A binder to this site on the DUF4406 domain-containing protein from Eubacteriales faced a mixed chemical problem. The surface, mostly helical, interspersed aliphatic and aromatic side chains with charges of both signs. Covering the nonpolar groups meant also finding partners for any charges buried alongside them.

The target sequence was: MTNTKNKLVYICHEFGGKQENADKVAELIKKLIKVYSNICFLSPHHATGFFYHDVKYDKGMEYCLTLLDMCDEMWVFGSKSMSKGCLIEKEYCRKYKIPIVEKG

The starting binder was a nanobody: QVQLVESGGGLVQAGGSLRLSCAASGSIPSSNLSGWYRQAPGKQRELVAAIVTPGLIAYADSVKGRFTISRDNAKNTVYLQMNSLKPGDTAVYYCNLDFKRGGKYYDYWGQGTQVTVSS

Residues are numbered sequentially along each chain, not by an antibody scheme. All structures and effects on binding were computational predictions, and none was measured. Each round applied its substitutions to the reference, the best design up to that point.

## Round 1: Positions 57 and 105

With I57->T in CDR2 and Y105->P in CDR3, predicted binding improved. Threonine, like isoleucine, only grazed target I88 and E91. The tyrosine had rested against target G16, Y52, H53 and Y57, whereas proline kept only H53. Proline may have stiffened the loop, but the contacts did not explain the gain, and neither substitution could be credited alone. This variant became the reference.

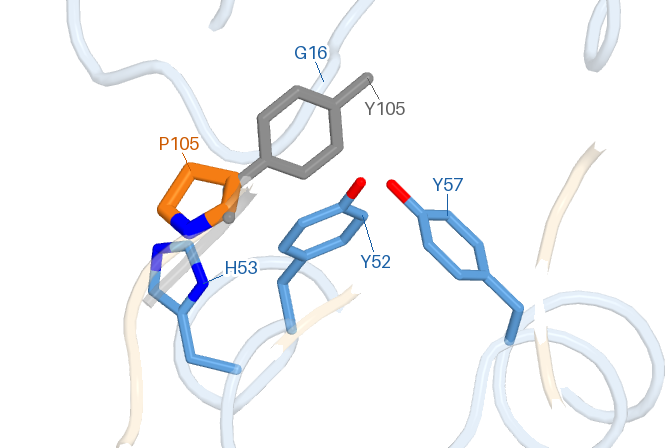
Y105->P near target G16, Y52, H53 and Y57, with the old side chain gray, the new one orange and target residues blue. The close-ups each come from a single predicted structure, whose polar contacts are dashed; some don't hold up in repeat predictions, and the text doesn't count them.

## Round 2: Positions 52 and 100

Predicted affinity after V52->P in CDR2 and K100->R in CDR3 stood far below that of the reference. Valine had packed against target D58 and I88. Lysine had hydrogen-bonded to the backbone of target Y52 and V55 while lying against Y52 and Y57. The variant could not be placed reliably. Proline may have distorted CDR2, or arginine's broad guanidinium may have fitted the lysine site poorly.

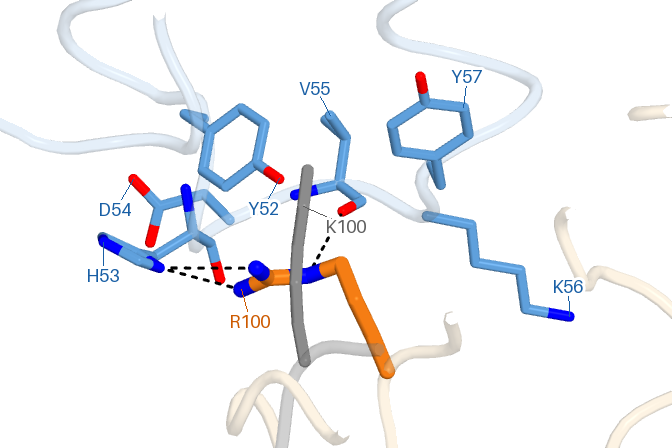
K100->R beside target Y52, H53, V55 and Y57.

## Round 3: Positions 31 and 58

The variant with S31->T in CDR1 and A58->P in CDR2 seemed, by computation, to bind much less strongly than the reference. Serine had touched target K56 and hydrogen-bonded to D58 and the Y57 and D58 backbone. Alanine had nestled against target L87, I88 and E91. No dependable complex emerged, perhaps because threonine's methyl or proline's ring crowded a close fit.

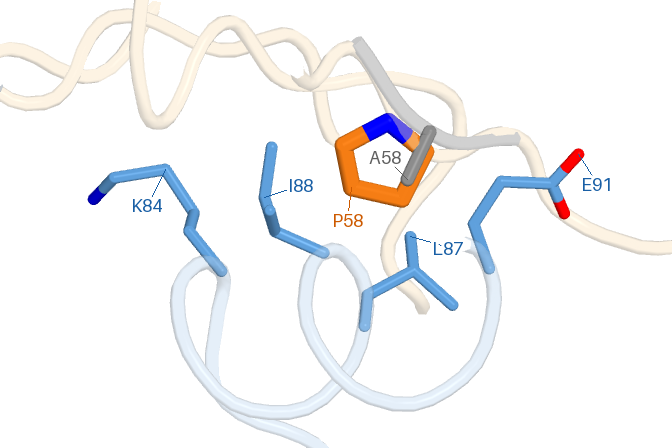
A58->P, overlaid on the earlier design's pose, near target K84, L87, I88 and E91.

## Round 4: Positions 35 and 103

Against the reference, G35->K in CDR1 with G103->S in CDR3 likely lost heavily on predicted binding. The glycines had made only glancing contact, G35 with target K84 and G103 with target H53. The new binding geometry was uncertain, but a lysine at 35 could have brought both bulk and like charge toward target K84.

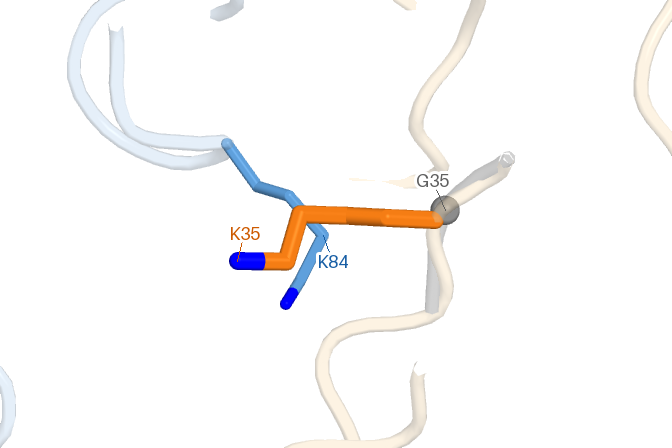
G35->K, overlaid on the earlier design's pose, near target K84.

## Round 5: Positions 53 and 59

The CDR2 substitutions T53->I and Y59->W had a severe computed cost for complex formation. Binder T53 had just reached target D58, and binder Y59 had brushed target L87. Both replacements were larger and removed a hydroxyl. With no credible arrangement of the complex, such slight contacts left the loss unexplained.

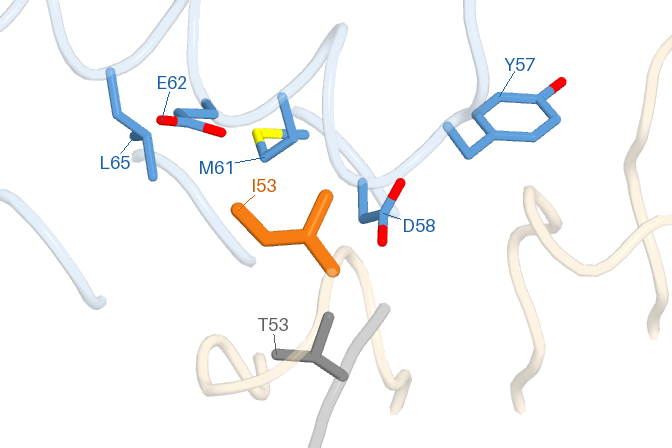
T53->I, overlaid on the earlier design's pose, near target Y57, D58, M61, E62 and L65.

## Round 6: Positions 50 and 58

The variant with A50->F and A58->Y, both in CDR2, behaved in the model as a badly compromised binder. Binder A50 had packed against target K84 and I88, and binder A58 against L87, I88 and E91. The variant found no convincing placement, suggesting that one or both aromatic rings exceeded the space available against this helix.

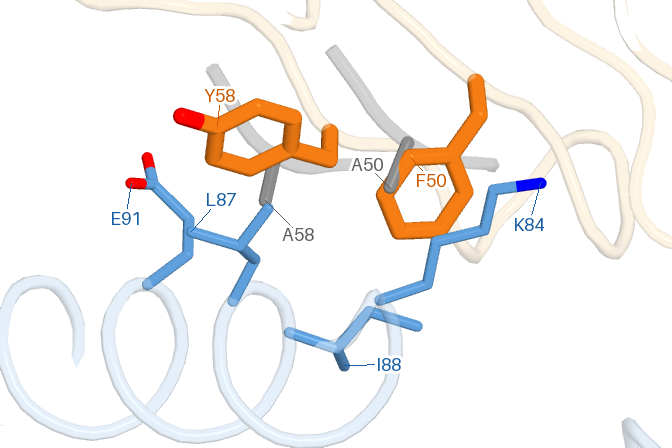
A50->F and A58->Y beside target K84, L87, I88 and E91.

## Round 7: Positions 55 and 107

With G55->R in CDR2 and D107->S in CDR3, predicted binding improved. Neither position contacted the target consistently, before or after. Elsewhere, the binder's G103 backbone gained a hydrogen bond to target H53 and P105 met target Y52, while S31 lost its bond to the target Y57 backbone. The benefit was presumably indirect, through loop shape or a more positive net charge. Both substitutions entered the reference.

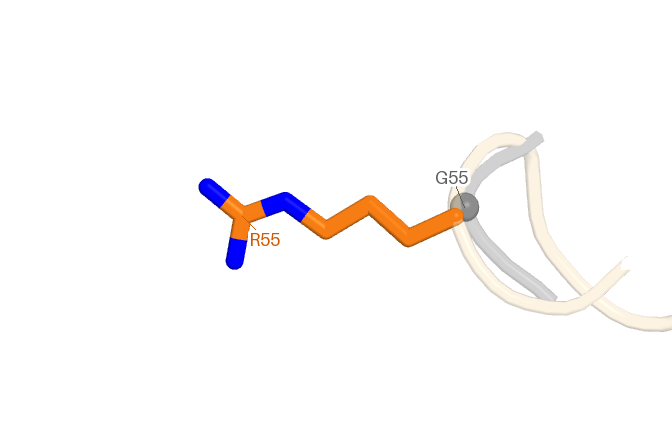
G55->R, with no target residue close enough to be drawn.

## Round 8: Positions 58 and 59

Computed affinity after A58->V and Y59->W in CDR2 fell far below that of the reference, and no trustworthy complex formed. Branched valine may have overfilled alanine's place against target L87, I88 and E91. However, tryptophan at 59, where tyrosine had skimmed target L87, had also featured in round 5 and could have been responsible.

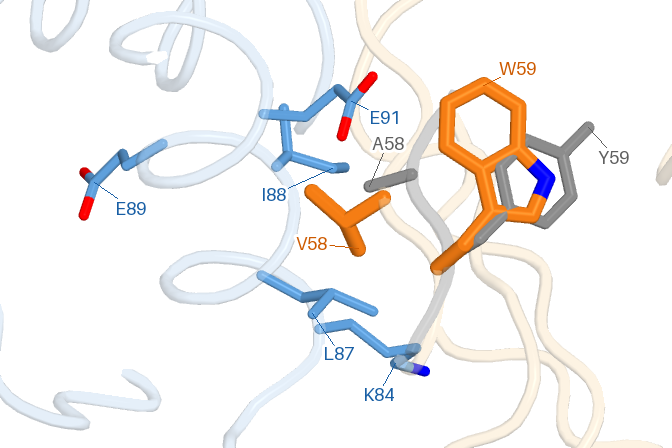
A58->V and Y59->W, overlaid on the earlier design's pose, near target L87, I88 and E91.

## Round 9: Positions 33 and 56

The variant with L33->Y in CDR1 and L56->I in CDR2 appeared, in prediction, to bind far more weakly than the reference. Binder L33 had packed against target Y57 and K84, with a backbone hydrogen bond to K84. Tyrosine kept that packing, reached I88 and hydrogen-bonded to the backbone of target K84 and G85. Meanwhile, position 56 exchanged target L65 for I88, and binder V52 lost target Y57. The added contacts may have come at the expense of the surrounding fit.

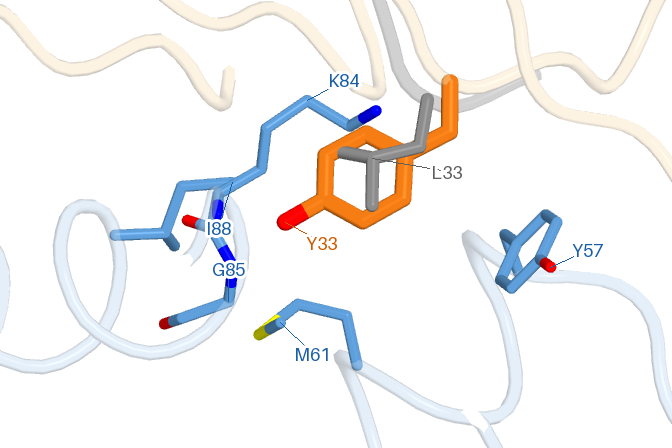
L33->Y among target Y57, M61, K84, G85 and I88.

## Round 10: Positions 33 and 102

Against the reference, L33->D in CDR1 with G102->D in CDR3 was predicted to lose by a wide margin. Aspartate 33 formed a salt bridge with target K84 but gave up leucine's packing on target Y57. Position 102 still had no lasting contact. Binder A50 lost target I88 and P105 lost target Y52, although L56 reached target M61 and S31 regained the target Y57 backbone. The salt bridge probably could not repay the cost of desolvating a carboxylate in leucine's place.

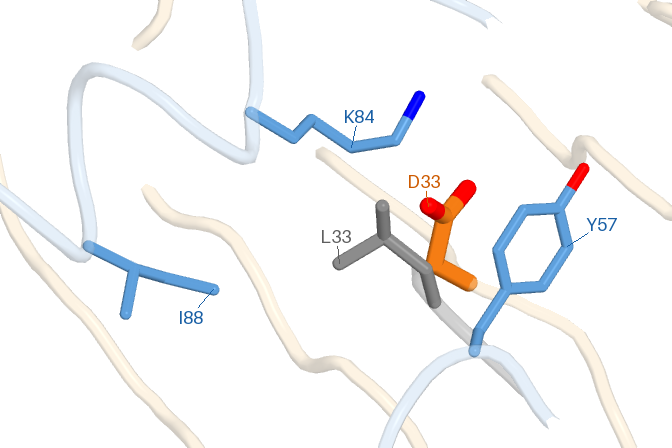
L33->D beside target Y57, K84 and I88.

## Round 11: Positions 31 and 33

The CDR1 substitutions S31->V and L33->I brought a predicted loss in complex formation, milder than the earlier ones. Valine packed against target K56 and D58 but lacked serine's hydroxyl for bonding to D58. Isoleucine retained target Y57 and K84, without the backbone hydrogen bond to K84. Binder V52 also lost target Y57, and P105 lost target Y52. Preserving nonpolar character at 33 may have limited the damage.

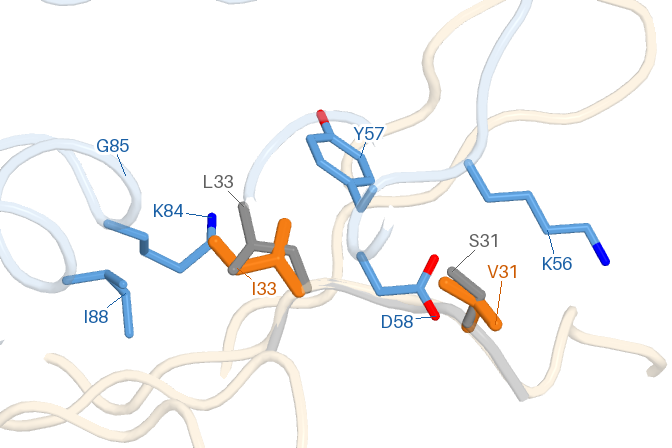
L33->I and S31->V near target K56, Y57, D58, K84 and I88.

## Round 12: Positions 33 and 52

The variant with L33->D in CDR1 and V52->A in CDR2 was modelled as a greatly weakened binder. This time aspartate packed against target Y57 and K84 and hydrogen-bonded to Y57, with no salt bridge. Alanine scarcely reached target D58 and I88, where valine had packed against both and Y57. Binder P105 again lost target Y52. Together, the substitutions probably stripped away too much nonpolar surface.

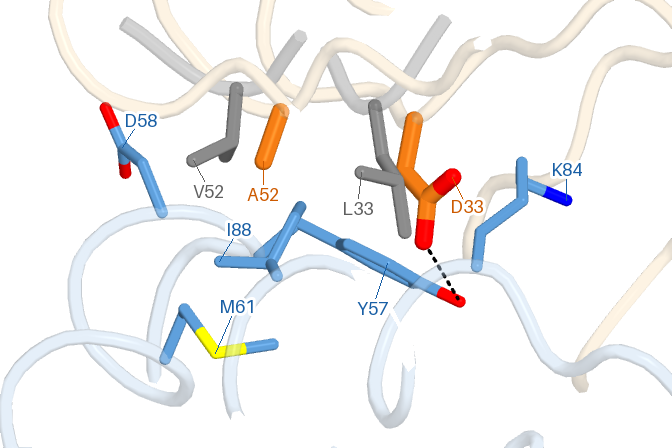
L33->D and V52->A near target Y57, D58, M61, K84 and I88.

## Round 13: Position 58

With A58->G alone in CDR2, predicted binding improved. Glycine only grazed target L87, I88 and E91, where alanine had packed. Binder L47 gained target S83 and V52 gained target M61, while the G103 bond to target H53 and the P105 contact with target Y52 disappeared. Removing the methyl may have let the binder settle closer, consistent with the poor showing of every variant with a larger residue here. This design became the reference.

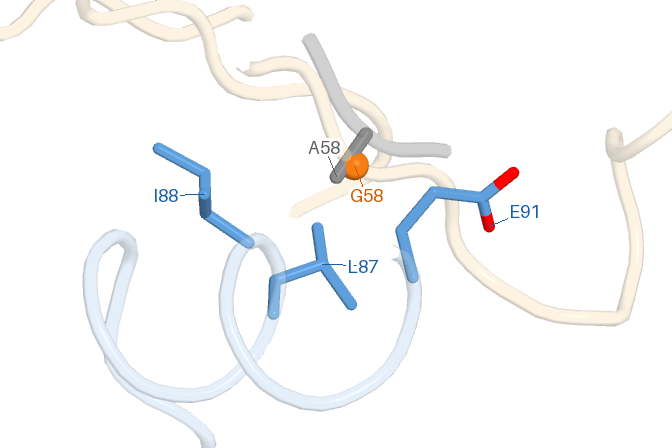
A58->G beside target L87, I88 and E91.

## Round 14: Position 57

Predicted affinity after T57->K in CDR2 stood about level with that of the reference. Lysine, like threonine, lay at the fringe of target I88 and E91, and it formed no salt bridge with the glutamate. The position seemed tolerant, and the reference kept threonine.

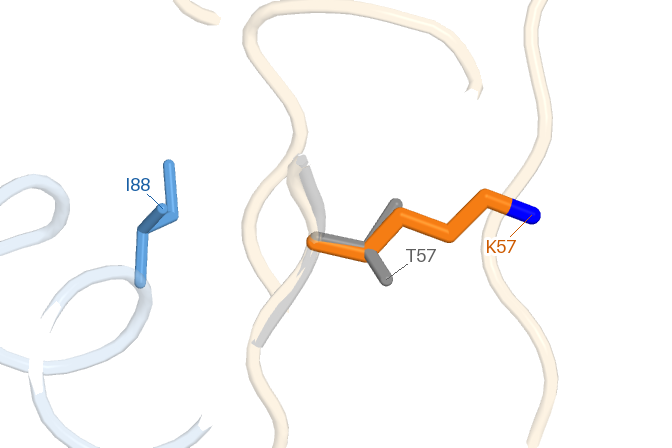
T57->K near target I88.

## Round 15: Position 50

The A50->Y variant, altered in CDR2, seemed in the model to bind far less strongly than the reference. Alanine had fitted against target K84 and I88, whereas tyrosine yielded no reliable complex. This lone substitution supported the inference from round 6 that the site lacked room for a ring.

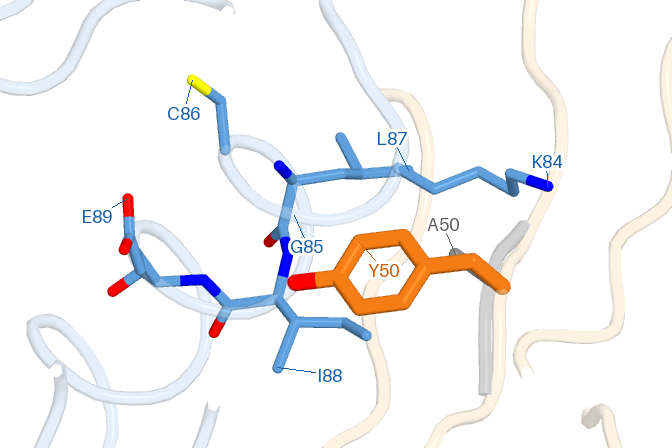
A50->Y, overlaid on the earlier design's pose, near target K84, G85, L87 and I88.

## Round 16: Positions 52 and 98

Against the reference, V52->Y in CDR2 with D98->N in CDR3 likely lost substantially on predicted binding. Tyrosine kept valine's packing on target Y57, D58 and M61 and hydrogen-bonded to the backbone of Y57, D58 and K59, but abandoned I88. Asparagine still touched target Y57 but forfeited aspartate's salt bridge to target K84. Binder L33 lost both target residue Y57 and its hydrogen bond to K84, although G103 and P105 recovered their earlier contacts. Leaving target K84 without its counter-charge was a plausible cause, though not an isolated one.

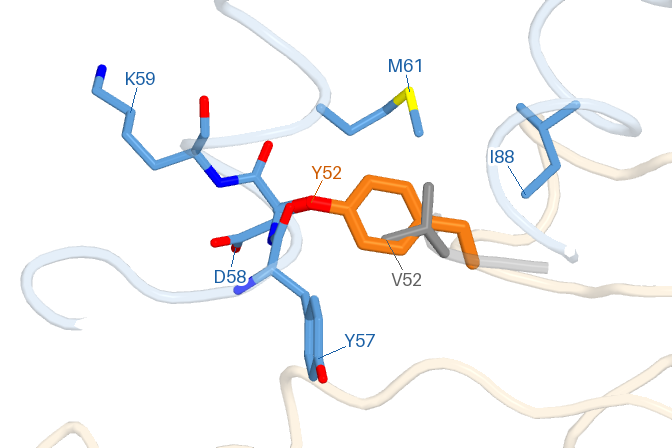
V52->Y among target Y57, D58, K59, M61 and I88.

## What the predictions favored

The best design was that of round 13, carrying G55->R, I57->T, A58->G, Y105->P and D107->S. Its interface was confidently modelled, and its predicted binding far exceeded that of the starting nanobody.

Its sequence was: QVQLVESGGGLVQAGGSLRLSCAASGSIPSSNLSGWYRQAPGKQRELVAAIVTPRLTGYADSVKGRFTISRDNAKNTVYLQMNSLKPGDTAVYYCNLDFKRGGKPYSYWGQGTQVTVSS

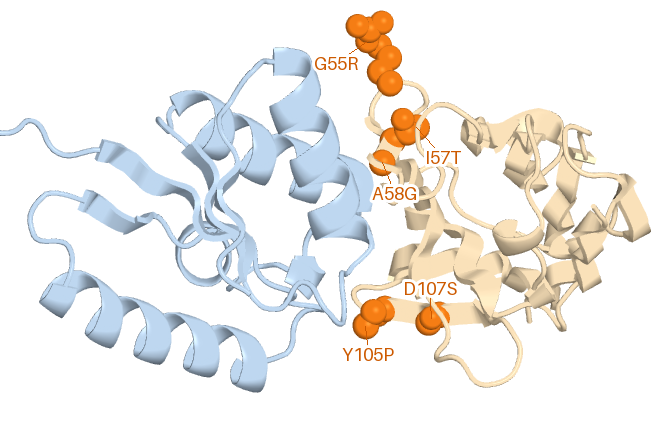
The final complex, with the target pale blue, the binder pale orange and side chains differing from the start as orange spheres.

The predictions favored medium-sized aliphatic side chains against the target's nonpolar surfaces: binder L33 on Y57 and K84, V52 on Y57, M61 and I88, L47 on L87, and L56 on L65. Facing the target helix from K84 to E91, they favored very small residues, alanine at binder position 50 and glycine at 58.

Polar partners completed the modelled interface. Binder D98 and N96 engaged target K84, the S31 hydroxyl bonded to target D58, and K100 reached the backbone of target Y52 and V55. Framework D61 and K64 paired with target R94 and E91, respectively, although these pairs were never varied.

The features to avoid were bulk at binder positions 50 and 58, charge or a ring at 33, departures from valine at 52, and loss of the polar partners at 31 and 98. Most of these inferences rested on paired substitutions, with only those at 50 and 58 tested singly. Overall, the predictions rewarded a close, uncrowded fit more than additional contacts.